A glutamate on a surface loop is the landmark of this site on the BRCT domain of DNA ligase from Alkaliphilus oremlandii. The starting antibody Fv lays its CDR-H3 against it, with other CDRs reaching a hydrophobic patch and a second charged loop.

Target sequence: QQENIFLGKTVVVTGTLEKYGRKEIKELLEKLGAKVTGSVSKNTDFLLAGEAAGSKLEKAMEIIASGVETSLRIISEAEFEAML

Starting Fv: VH: EVQLVESGGGLVQPGGSLRLSCAASGFPLYEFRMNWVRQAPGKGLEWVGEIDTFVGGSTTHYAESVKGRFTISRDDSKNSLYLQMNSLKTEDTAVYYCARITRFSNEIDGEDKPEDPWGQGTTVTVSS VL: DIVMTQTPLSLSVTPGQPASISCKSSQSLVRHRGRNLLNWVLQKPGQSPQRLIYEASNRDSGVPDRFSGSGSGTDFTLKISRVEAEDVGVYYCMQIYSLITFGQGTKLEIK

Every structure and binding outcome here is computed, and none has been measured. Numbering is sequential along each chain. Binder residues carry HC or LC for the heavy or light chain, and unprefixed residues, such as that glutamate, E51, belong to the target.

## Variant 1: HC F104H

HC F104 in CDR-H3 rests against T16 and E18, and its backbone hydrogen-bonds to E51. Histidine here is predicted to be harmless but no improvement, so the start remains the running best. The new ring touches T16, L17 and E18 and bonds to the E18 backbone, while the E51 bond disappears. This looks like an even trade.

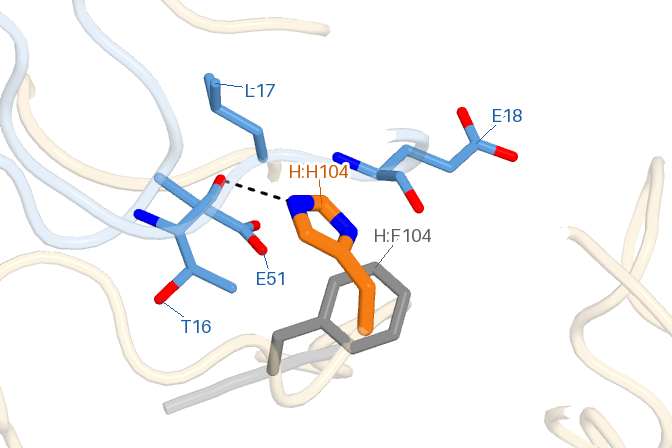
HC F104H near T16, L17, E18 and E51, with the old side chain gray, the new one orange and target residues blue. Dashes in these pictures mark polar contacts in a single prediction; the text follows the consensus of the predictions, so the two can differ.

## Variant 2: LC R31F

LC R31 in CDR-L1 forms a salt bridge with E18. With phenylalanine, the design is predicted to bind better and becomes the running best. The ring lies against E18, while HC R33 takes over the salt bridge and adds a backbone hydrogen bond to E51. Some other HC contacts drop out, but E18 plausibly gains cover without losing a charge partner.

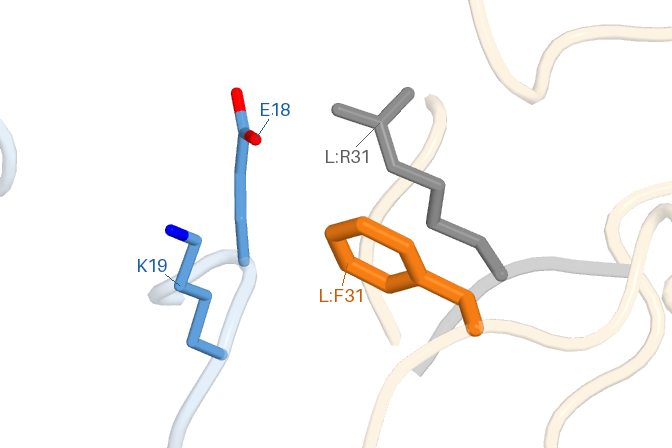
LC R31F beside E18 and K19.

## Variant 3: HC R33H and HC V55Q

HC R33 now holds E18 and E51, and HC V55 sits among A49, L57, I74 and S76. Replacing both is predicted to be very harmful, and no reliable complex emerges. Losing the salt bridge or pushing an amide into a mostly hydrophobic patch could each be responsible.

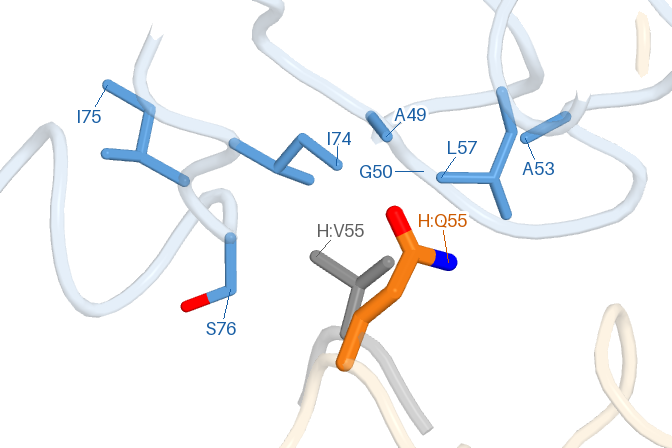
HC V55Q near A49, L57, I74 and S76, with the variant laid onto the earlier design's pose.

## Variant 4: HC S105Q and HC D109S

In the running best, HC S105 only grazes T16, and HC D109 has no consistent partner. This variant is predicted to bind far worse, with no dependable placement on the target. Those sparse contacts don't explain the loss, though a change in CDR-H3 shape might.

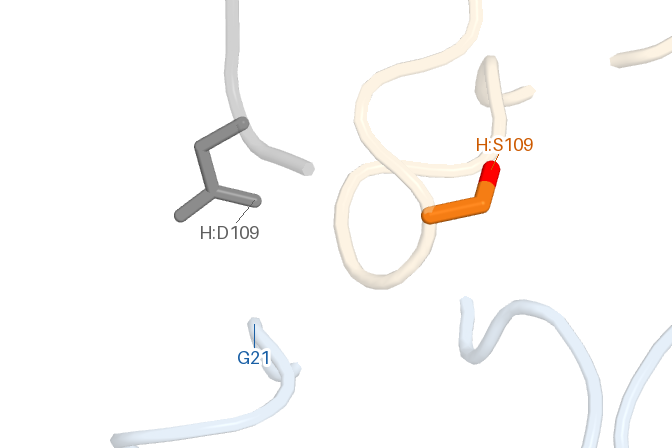
HC D109S near G21, with the variant superposed on the earlier design's pose.

## Variant 5: HC T102V

HC T102 brushes E51, and valine swaps its hydroxyl for a methyl. Predicted binding is essentially unchanged, so the edit is not kept. Valine sits more firmly against E51, as does HC T53, suggesting that the hydroxyl is dispensable.

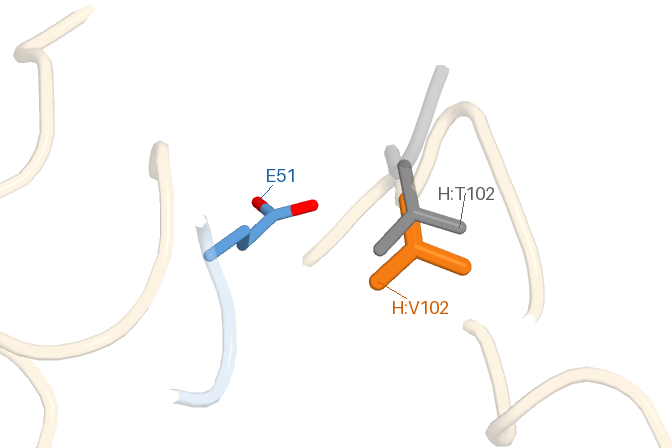
HC T102V beside E51.

## Variant 6: HC R33S and HC T53Q

These edits remove the arginine paired with E18 and enlarge HC T53, which lightly contacts E51. Together they are predicted to be very harmful, leaving the binding mode uncertain. The shared loss of HC R33 with variant 3 makes it a suspect, but neither variant isolates it.

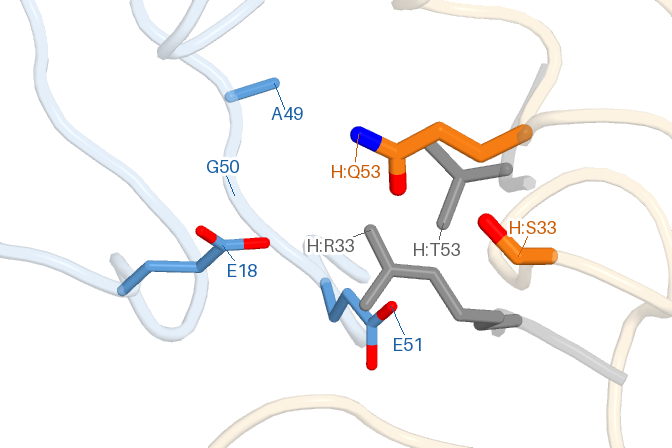
HC T53Q and HC R33S with E18, A49, G50 and E51.

## Variant 7: HC F54G and LC H32F

HC F54 just reaches M61, while LC H32 leans on K19. The pair of edits is predicted to make binding much worse, and the Fv cannot be placed with confidence. Glycine may loosen CDR-H2, or phenylalanine may suit the lysine's surroundings less well than a polar ring.

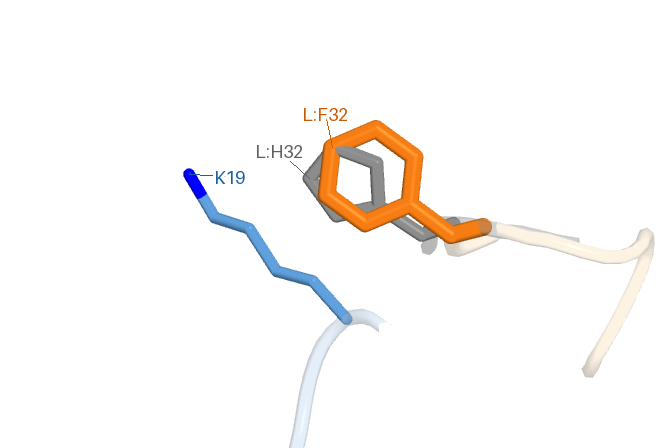
LC H32F beside K19.

## Variant 8: HC Y30F, HC F32V and HC G56Y

HC Y30 covers L57 and M61, HC F32 meets E51 and A52, and HC G56 skims S76. The variant is predicted to bind far worse, with no trustworthy interface to inspect. Lost packing at HC 32 and crowding at HC 56 are plausible causes, though the missing hydroxyl at HC 30 could also matter.

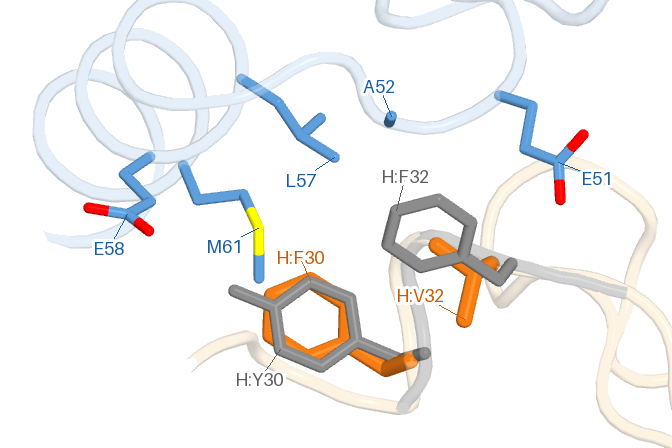
HC F32V and HC Y30F with E51, A52, L57, E58 and M61.

## Variant 9: HC F104G

Glycine removes the HC F104 ring from T16 and E18 altogether. The edit is predicted to be very helpful and joins the running best. HC G104 makes only glancing contacts, but neighboring HC S105 gains a backbone-to-backbone hydrogen bond with L17. Glycine probably lets the main chain settle in a way that neither phenylalanine nor histidine allows.

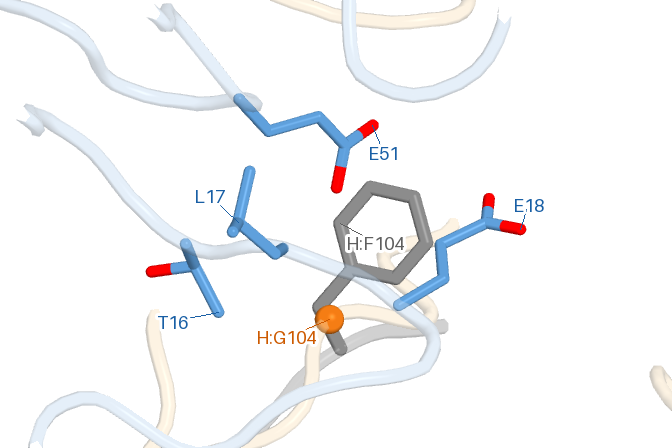
HC F104G near T16, L17, E18 and E51.

## Variant 10: HC Y30W

HC Y30 lies across the helix residues L57 and M61. With tryptophan, the design is predicted to bind worse. The larger ring keeps L57 but exchanges M61 for E58, and a carboxylate is likely a poorer partner for it than methionine.

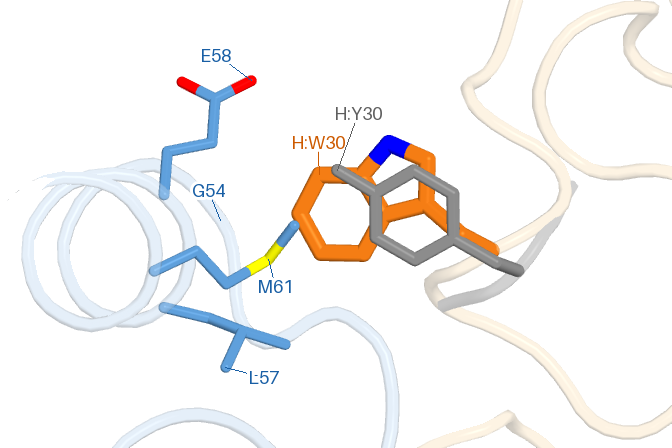
HC Y30W near G54, L57, E58 and M61.

## Variant 11: HC E31D and LC R35K

HC E31 pairs its backbone with A52 and bonds to the backbones of A53 and G54, close to the like charge of E58. LC R35 bonds to the E18 backbone. These charge-preserving edits are predicted to be very harmful. HC D31 loses the A53 bond and LC K35 has no lasting contact, so reach and geometry may matter more than charge at one or both positions.

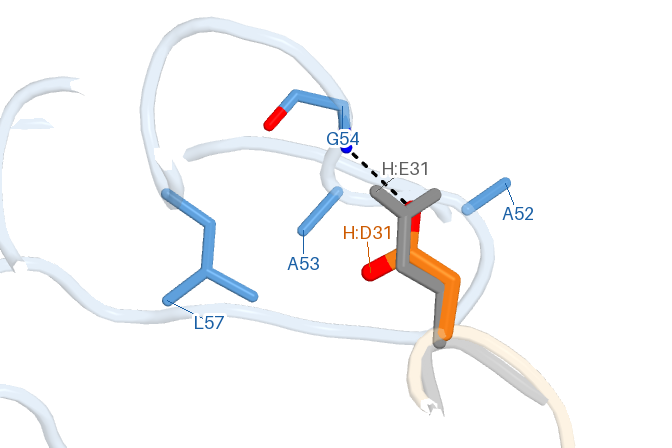
HC E31D beside A52, A53, G54 and L57.

## Variant 12: LC R33G

LC R33 rests on Y20 and forms a salt bridge with E24. Cutting it back to glycine gives a design predicted to bind much worse. Both contacts vanish, and a new one between LC H32 and Y20 apparently fails to compensate.

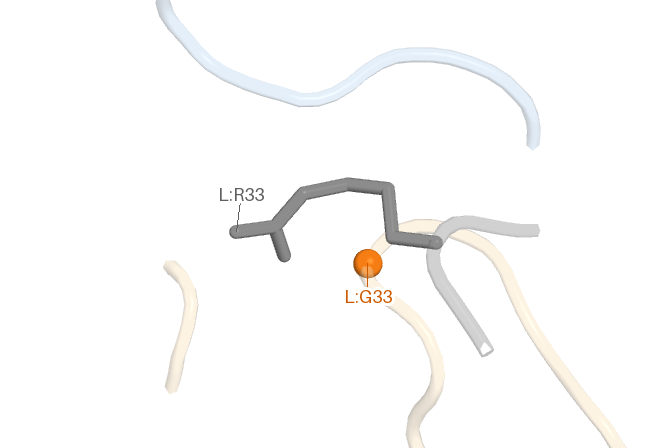
LC R33G with the old binder laid onto the new pose and no target residue close enough to draw.

## Variant 13: HC F54Y and HC E107P

HC F54 contacts M61, while HC E107 touches G21 and bonds to the R22 backbone. The combination is predicted to be helpful, and both edits enter the running best. HC Y54 still meets M61, and HC P107 has no steady partner. The contacts don't explain the gain, although proline might usefully stiffen CDR-H3.

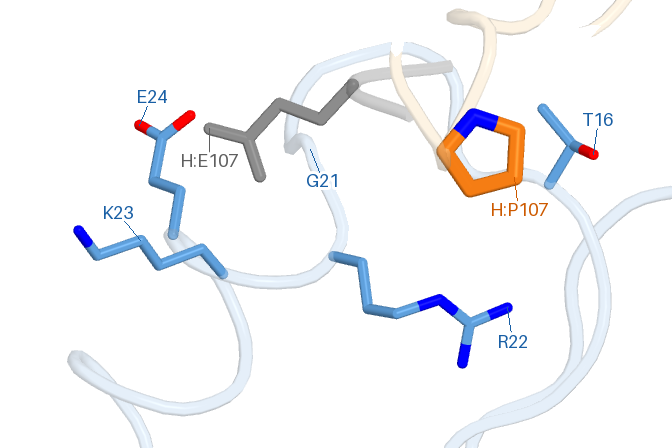
HC E107P near T16, G21, R22, K23 and E24.

## Variant 14: HC E31S

Serine shortens HC E31, which bonds along A52 to G54, and removes its charge beside E58. This is predicted to be harmless, with no gain, and the running best stands. The A52 and A53 bonds survive, the G54 bond goes, and the HC R103 backbone bonds to E51. Relief of repulsion may offset the lost bond.

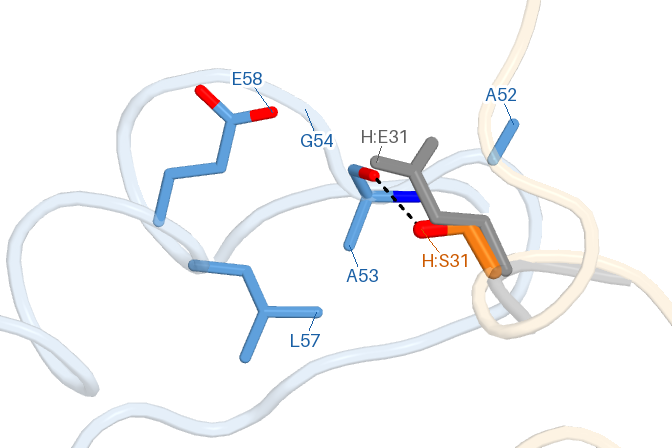
HC E31S with A52, A53, G54, L57 and E58.

## Variant 15: HC E31Y

The same glutamate, tucked against A52, now becomes tyrosine. Predicted binding is far worse. The ring touches A52, A53, G54 and L57 and bonds to E58, but the hydrogen bonds to the A53 and G54 backbones are gone. Extra contact seems a poor substitute: among the variants at this position, only serine keeps the A53 bond, and only serine is tolerated.

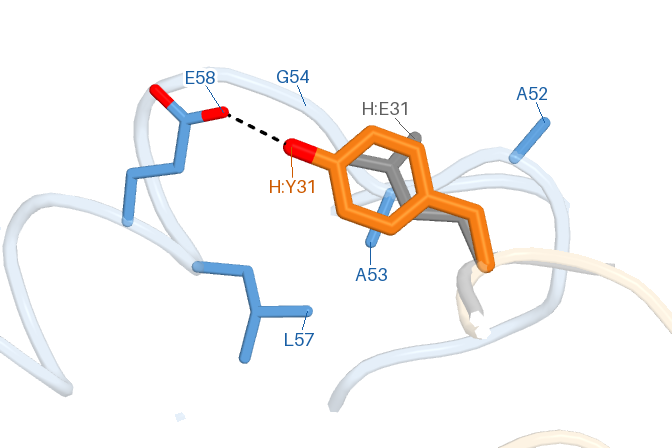
HC E31Y with A52, A53, G54, L57 and E58.

## Variant 16: LC R33D

Aspartate reverses the charge of LC R33, the partner of Y20 and E24. The edit is predicted to be very harmful. LC D33 leaves Y20 and only skirts E24. Repulsion may contribute, but the glycine result suggests that losing the arginine's contacts is costly enough.

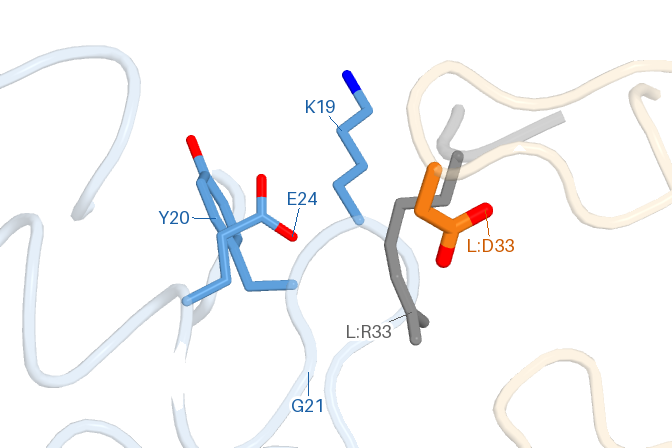
LC R33D near K19, Y20, G21 and E24.

## Variant 17: HC T102M, LC H32Y and LC R33G

HC T102 grazes E51, LC H32 meets K19, and LC R33 holds Y20 and E24. This trio is predicted to bind about as well as the running best and is not carried forward. HC M102 reaches both T16 and E51, LC Y32 stays on K19, and LC G33 has no regular contact. Since LC R33G alone is so costly in variant 12, one or both companions probably compensate, though the background has also changed.

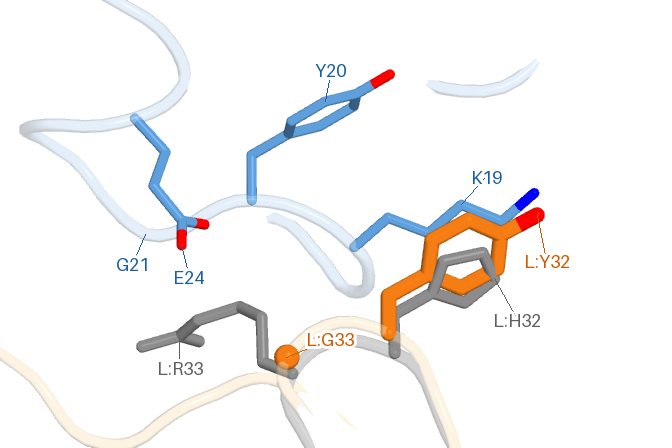
LC H32Y and LC R33G near K19, Y20, G21 and E24.

## Variant 18: HC P28K, HC Y54L and HC T102M

HC P28 has no consistent target contact, HC Y54 rests on M61, and HC T102 brushes E51. The variant is predicted to bind better and becomes the running best. HC K28 forms a salt bridge with E58, HC M102 spans T16 and E51, and HC L54 only just reaches M61. HC N106 and HC P107 also gain hydrogen bonds with R22. The charge pair and fuller packing are both plausible contributors, but no edit is isolated.

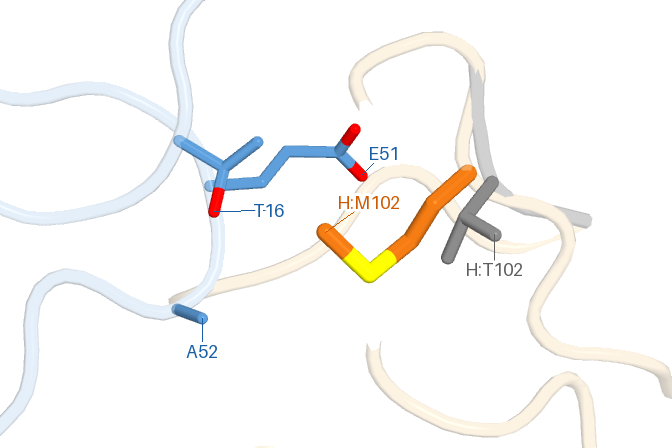
HC T102M with T16, E51 and A52.

## The resulting design

Variant 18 is the overall best, predicted to bind far better than the start through a confidently modelled interface. Relative to the start, it carries HC P28K, HC F54L, HC T102M, HC F104G, HC E107P and LC R31F.

Its sequence: VH: EVQLVESGGGLVQPGGSLRLSCAASGFKLYEFRMNWVRQAPGKGLEWVGEIDTLVGGSTTHYAESVKGRFTISRDDSKNSLYLQMNSLKTEDTAVYYCARIMRGSNPIDGEDKPEDPWGQGTTVTVSS VL: DIVMTQTPLSLSVTPGQPASISCKSSQSLVFHRGRNLLNWVLQKPGQSPQRLIYEASNRDSGVPDRFSGSGSGTDFTLKISRVEAEDVGVYYCMQIYSLITFGQGTKLEIK

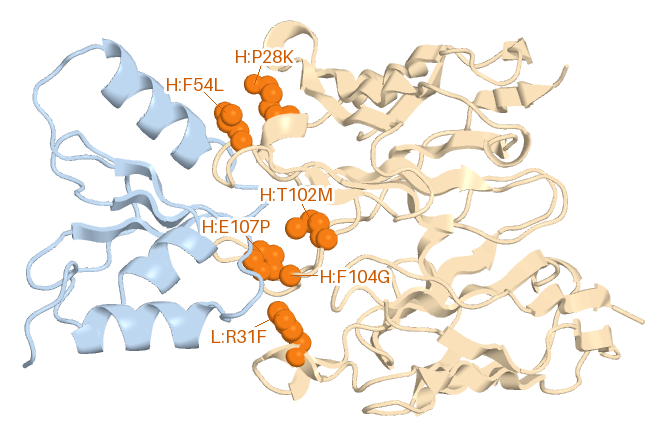
The whole final complex, with the target pale blue, the binder pale orange and side chains that differ from the start as orange spheres.

## What this target wants

The predictions most clearly favor glycine at HC 104, beside the T16 to E18 loop, and phenylalanine at LC 31, against E18. They also favor arginine at LC 33 near E24, tyrosine over tryptophan at HC 30 near M61, and a residue at HC 31 that can bond to the A53 backbone, such as glutamate or serine.

With evidence only from combined edits, they lean toward arginines at HC 33 and LC 35 around E18, a hydrophobic HC 55 against L57 and I74, lysine at HC 28 facing E58, methionine at HC 102 and proline at HC 107.

They argue against bulk at HC 31, an acid or an uncompensated glycine at LC 33, and assuming that charge-preserving swaps or edits to lightly contacting CDR-H3 residues are safe. Much of this site is loop backbone, and the predictions favor a binder that meets it with well-placed hydrogen bonds over one that simply adds larger rings.